Replacements in a minibinder against a Miscanthus PLAT domain-containing protein

Target sequence: MTTSSSEARQRRLDGNDLAAAANNITTTTTTSANSICTYVIVVKSGSMQAAGTDARISVKFQAPVGRGALDIPDLEFWTRNNADPFERGSVDIFYGGNATCFDACRMRLESDGTGPYPGWYVESVFIQAIADSWMDEYSNLLEVNQWLAVDEPPYQLFAERDVCNPTRTGTGSGAGAAVMQWTAGRR

Starting binder sequence: RREEALKRFLEKLSEKSGRPFKISSVEEVSFDSPKFKDYIALAVELYDKKGKTPLPALLFIKKQ

All structures here come from a model, and their binding effects are predicted rather than measured.

1. Q: What is the expected binding outcome of S17H? A: Probably improved binding. Ser17, in the binder's helix, has no lasting contact with the target. In an adjusted pose, His17 lies against target Leu141 and Val163 and hydrogen-bonds to the Leu141 backbone. The larger, polar ring plausibly spans a gap that serine cannot, although binder Leu13 leaves target Asn140. This variant becomes the parent, the design on which further replacements are made and judged.

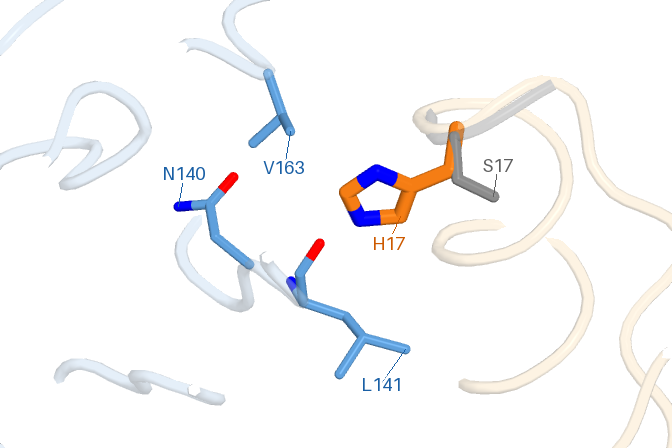
S17H near target Asn140, Leu141 and Val163, with the old binder overlaid on the new pose, the old side chain gray, the new one orange and target residues blue. These views use one predicted model apiece and draw its polar contacts as dashes; a bond that most other predictions lack is treated as absent in the text.

2. Q: If F31L and G51T were the only differences from the parent, would binding remain the same? A: No, it is predicted to increase. In a binder loop, Phe31 meets target Ile93 and Tyr95, whereas the smaller Leu31 keeps only Ile93 as the binder resettles. Binder loop position 51 just grazes target Glu143, as either glycine or threonine. These contacts do not explain the gain, and neither replacement can be credited alone. Both carry forward.

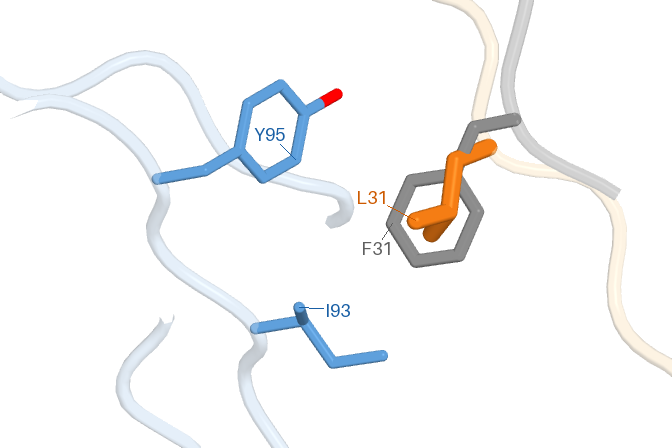
F31L beside target Ile93 and Tyr95, with the old binder overlaid on the new pose.

3. Q: If L10F went into the binder, would the complex be more or less stable? A: Less stable, by prediction. Neither leucine nor phenylalanine at this helix position consistently touches the target. The bulkier ring may disturb the binder's own packing, which would fit the accompanying movement in the pose. The parent keeps Leu10.

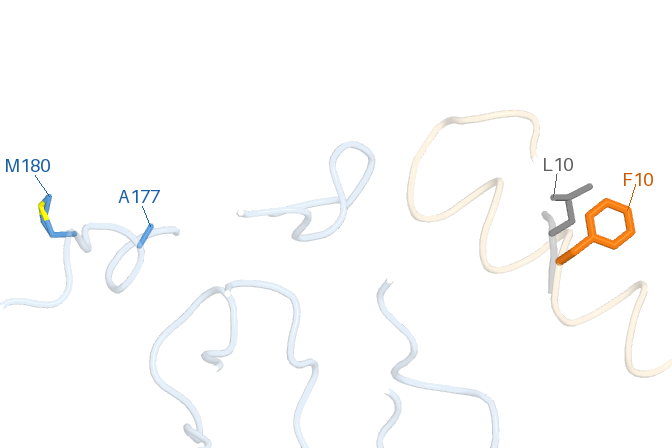
L10F, shown with target Ala177 and Met180.

4. Q: What verdict describes the predicted binding consequence of K16Y with P56E? A: Decline, and a large one. Binder helix residue Lys16 forms a salt bridge with target Asp103 and touches Asn140; Tyr16 instead meets target Pro166. In the binder's third strand, Pro56 rests against target Val42, Lys44 and Val91; Glu56 pairs with Lys44 but leaves the valines. The binder docks differently, and either replacement could be responsible. Neither is kept.

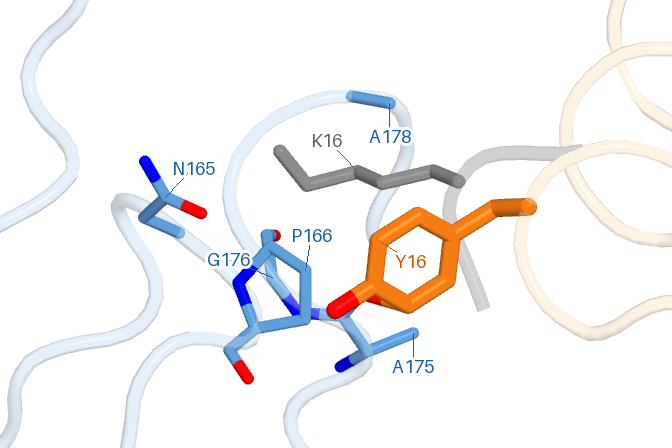
K16Y with target Asn165, Pro166, Ala175, Gly176 and Ala178, the old binder overlaid on the new pose.

5. Q: How does binding shift, if at all, with L55P? A: It shifts downward in the model. Leu55, in the binder's third strand, touches target Leu141 and Glu143, while Pro55 reaches only Leu141 in an altered pose. Proline offers less reach and lacks the backbone NH used in strand pairing, and either may matter. Leu55 stays.

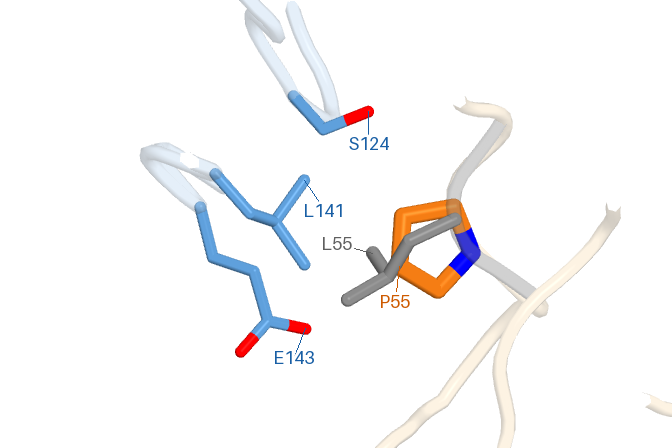
L55P beside target Ser124, Leu141 and Glu143.

6. Q: Does L55I improve or worsen binding? A: Neither; the prediction looks neutral. Ile55 keeps target Glu143 but gives up Leu141, which binder Leu46 now touches. Binder Phe36 also reaches target Ile130, and binder Leu58 gains a backbone hydrogen bond to target Gln128. These additions may offset the loss, making a similarly sized hydrophobic residue acceptable. The parent is unchanged.

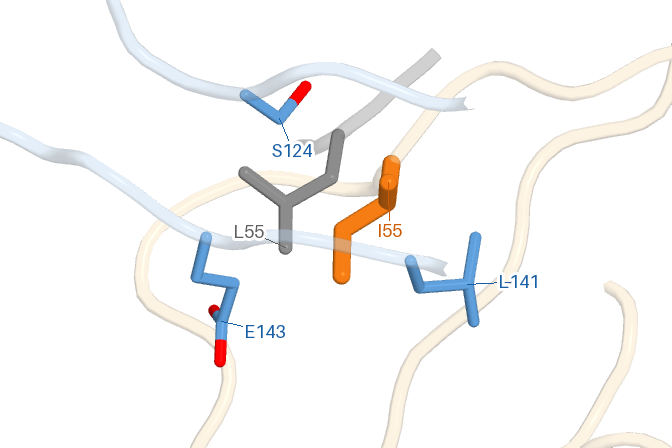
L55I beside target Ser124, Leu141 and Glu143.

7. Q: What binding outcome should we expect from S25K? A: Probably unchanged binding. Position 25, in the binder's first strand, makes no persistent target contact as serine or lysine, though the pose moves. The added charge apparently finds no partner, and the replacement is not kept.

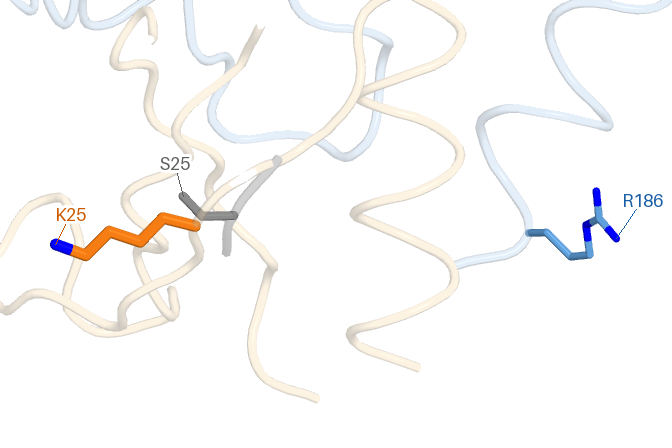
S25K, shown with target Arg186.

8. Q: If F60L were the only difference from the parent, would binding remain the same? A: Yes, about the same, as computed. Phe60, in the binder's third strand, spans target Val40, Ile130 and Trp134. Leu60 retains only Ile130, but the binder repositions and its Leu58 picks up Val40. That neighbor may help keep this hydrophobic patch covered. The parent retains Phe60.

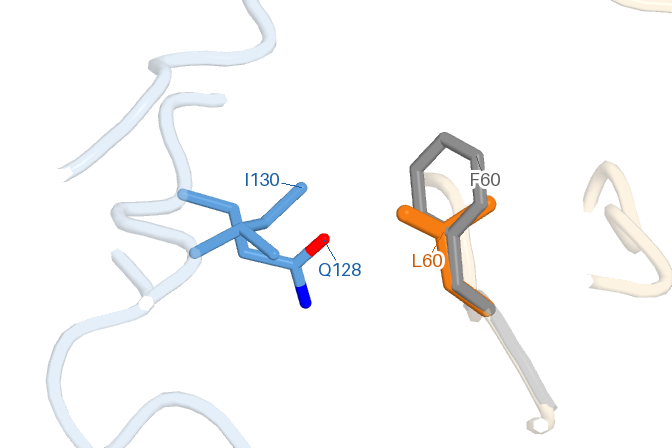
F60L near target Gln128 and Ile130, with the old binder overlaid on the new pose.

9. Q: With P56A in the binder, would the complex be more or less stable? A: More stable, the model predicts. Ala56 loses target Val42, keeps Lys44 and Val91, and adds a backbone hydrogen bond to target Ser124. Removing proline's ring frees the backbone NH and may let the strand sit better. As the binder moves, its Leu13 trades target Ser139 for Leu141, its Lys16 hydrogen-bonds to the Ser139 backbone, and its Glu45 forms a salt bridge with Lys44. Binder Lys52 and Thr53 release target Asn145 and Glu123, respectively. This variant becomes the parent.

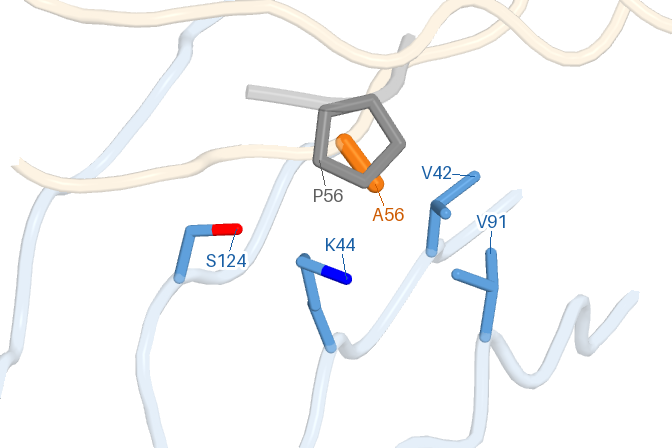
P56A among target Val42, Lys44, Val91 and Ser124.

10. Q: What is the predicted binding consequence of D32T? A: None. Binder loop residue Asp32 hydrogen-bonds through the backbone to target Tyr95. Thr32 preserves that link and adds further hydrogen bonding to Tyr95, while the pose adjusts and binder Lys35 leaves target Thr38. Gain and loss may roughly cancel. Asp32 stays.

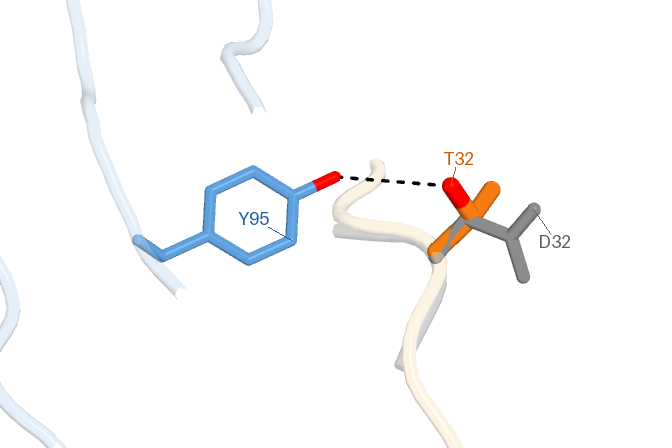
D32T beside target Tyr95.

11. Q: Can you tell me how binding shifts, if at all, with L55R? A: Predicted binding shifts sharply downward. In this parent, Leu55 touches target Ser124, Leu141 and Glu143. Arg55 loses Ser124, keeps the others and forms a salt bridge with Glu143. The binder moves, however: its Glu45 and Pro54 disengage from target Lys44, and its Thr53 loses a hydrogen bond to Glu143. A long, charged side chain seems to cost its neighbors more than its own salt bridge returns. Leu55 remains.

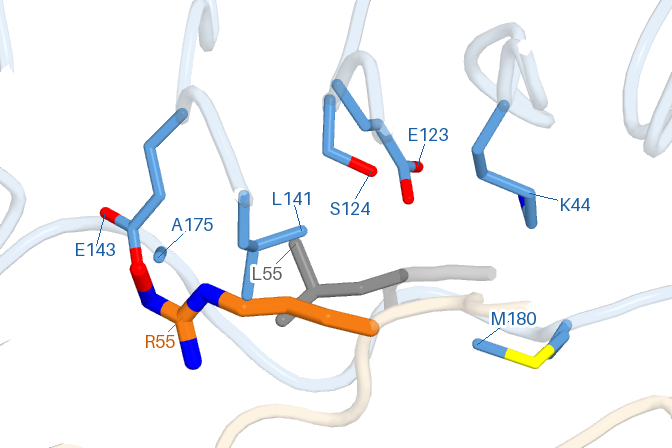
L55R with target Lys44, Glu123, Ser124, Leu141, Glu143, Ala175 and Met180.

12. Q: Does K35E together with L58M improve or worsen binding? A: It worsens predicted binding. Binder loop residue Lys35 touches target Thr38 and forms a salt bridge with Asp132; Glu35 merely brushes Thr38 and carries the same charge as Asp132. In the third strand, Met58 keeps leucine's contact with target Ile93 and adds Val42. In the altered pose, binder Leu31, Phe36 and Glu45 lose target Ile93, Trp134 and Lys44, respectively. Charge reversal is a plausible cause, but it is not tested alone. Both replacements are dropped.

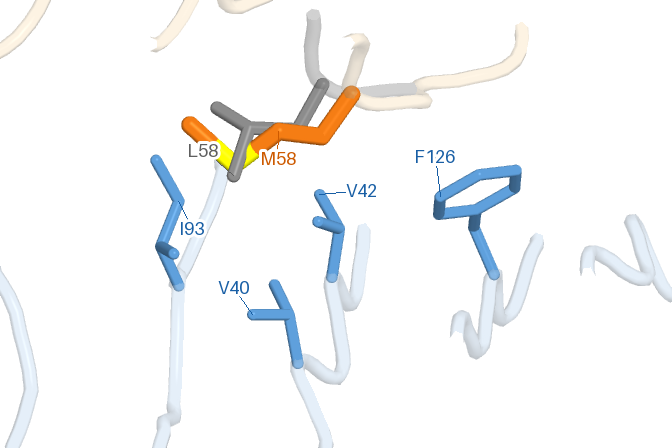
L58M among target Val40, Val42, Ile93 and Phe126.

13. Q: What is the expected binding outcome of A57S? A: Probably greatly diminished binding. Ala57, in the binder's third strand, sits against target Phe126. Ser57 instead meets target Lys44 and Val91 and makes a backbone hydrogen bond to Ser124. Those are Ala56's partners in the parent, suggesting that the strand slips in register, perhaps because a hydroxyl suits the aromatic surface poorly. Binder Lys35 also exchanges its salt bridge to target Asp132 for a hydrogen bond to Asn98, and binder Leu31 leaves target Ile93. The parent keeps Ala57.

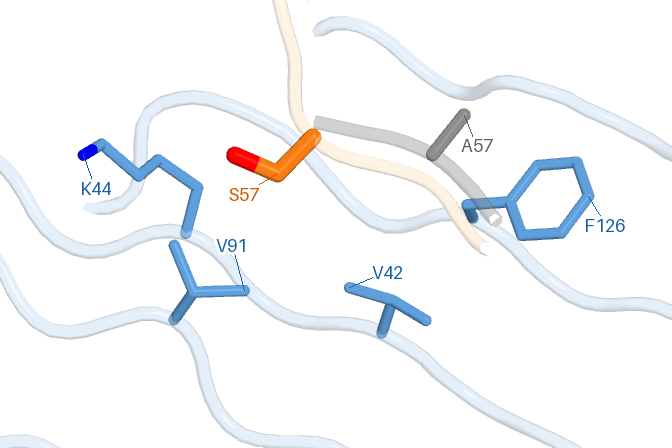
A57S with target Val42, Lys44, Val91 and Phe126.

14. Q: If only F9M and F60V separated a variant from the parent, would binding remain the same? A: No, it is predicted to fall steeply. In the binder's helix, Met9 still meets target Phe126, though without an aromatic ring. Val60 holds target Ile130 but loses Val40 and Trp134. As the binder resettles, its Leu13 moves from target Leu141 to Phe126 and Ser139, and its Lys35 loses target Asp132. Trimming both rings may leave too little hydrophobic cover, but their separate effects are unknown. Neither replacement carries forward.

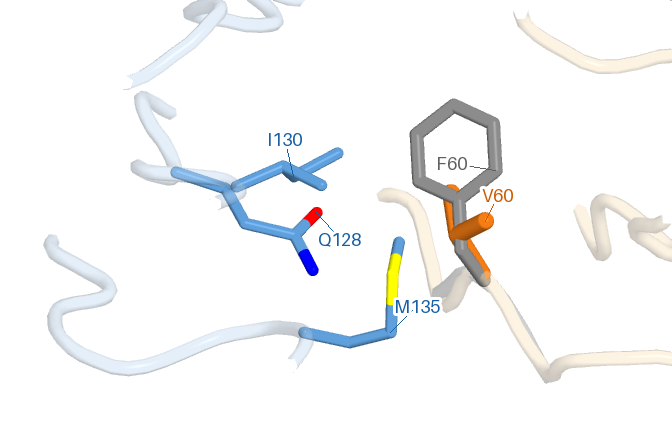
F60V near target Gln128, Ile130 and Met135, with the old binder overlaid on the new pose.

15. Q: Would Y39L make the complex more or less stable? A: It is modelled as about equally stable. Tyr39, in the binder's second strand, leans on target Trp134, whereas Leu39 finds no regular partner. Binder Phe36 and Phe60 also leave Trp134, while Phe36 gains target Thr38. Contact with this tryptophan therefore appears dispensable. The parent stays as it is.

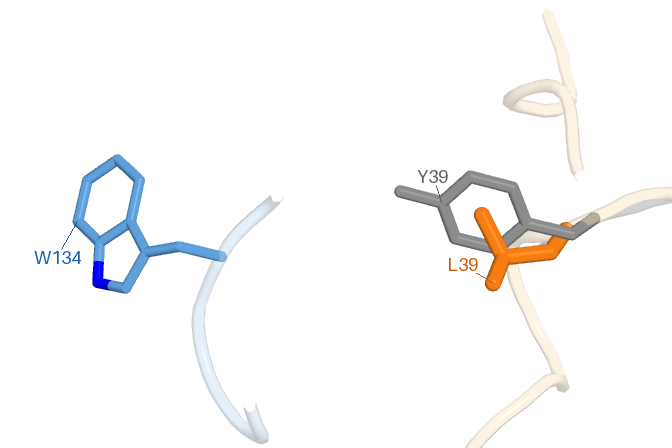
Y39L beside target Trp134.

16. Q: Which word sums up the predicted binding consequence of L55F with A56P? A: Decline. Phe55 keeps leucine's partners, target Ser124, Leu141 and Glu143. Pro56 regains target Val42 but forfeits the backbone hydrogen bond to Ser124. The pose moves, and binder Leu13 and Glu45 lose target Leu141 and Lys44, respectively. This largely undoes the contacts gained with P56A, so proline is a likely contributor, while phenylalanine's effect is unresolved. Neither is kept.

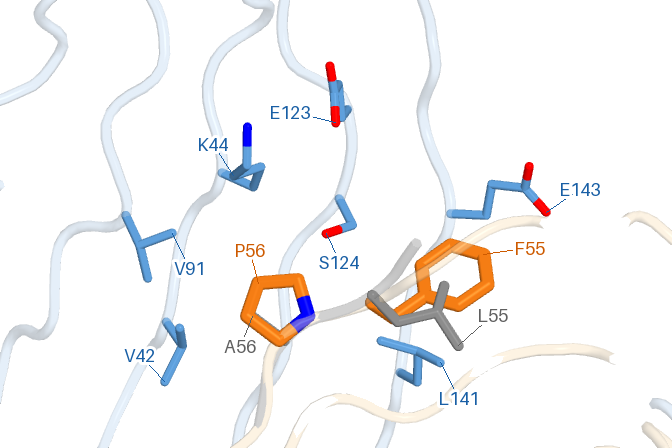
L55F and A56P with target Val42, Lys44, Val91, Glu123, Ser124, Leu141 and Glu143.

The best design overall is variant 9, which carries S17H, F31L, G51T and P56A. Its interface is modelled with confidence, and it is predicted to bind far better than the starting design.

Final binder sequence: RREEALKRFLEKLSEKHGRPFKISSVEEVSLDSPKFKDYIALAVELYDKKTKTPLAALLFIKKQ

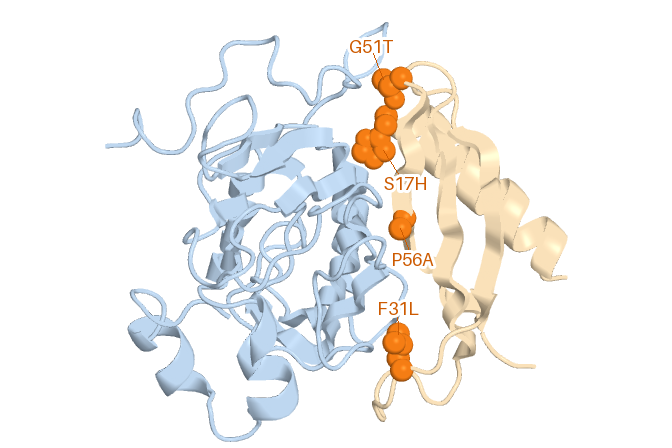
The whole final complex, with the target pale blue, the binder pale orange and the side chains that differ from the start as orange spheres.

What does this target want from a binder? The predictions favor hydrophobic cover across its strands. Binder Phe9 and Ala57 meet target Phe126; binder Leu13, Phe21 and Leu55 gather around target Leu141; binder Val29, Leu31 and Leu58 cover target Ile93; and binder Phe60 reaches target Val40 and Ile130. Polar links accompany this cover: binder His17 and Lys16 hydrogen-bond to the target backbone, while binder Arg19, Lys35 and Glu45 pair with target Glu143, Asp132 and Lys44, respectively.

The clearest predicted preferences on the binder are histidine over serine at 17, a medium hydrophobic side chain such as leucine or isoleucine at 55, and alanine at both 56 and 57. Leucine is tolerated at 39 and 60, as are lysine at 25 and threonine at 32.

The predictions argue against proline at 55 or 56, arginine at 55, serine at 57 and phenylalanine at 10. Less certainly, because the replacements come in pairs, they disfavor giving up Lys16 or Lys35, placing glutamate at 56, and shrinking Phe9 and Phe60 together. They also favor preserving the existing fit over adding a salt bridge that displaces it.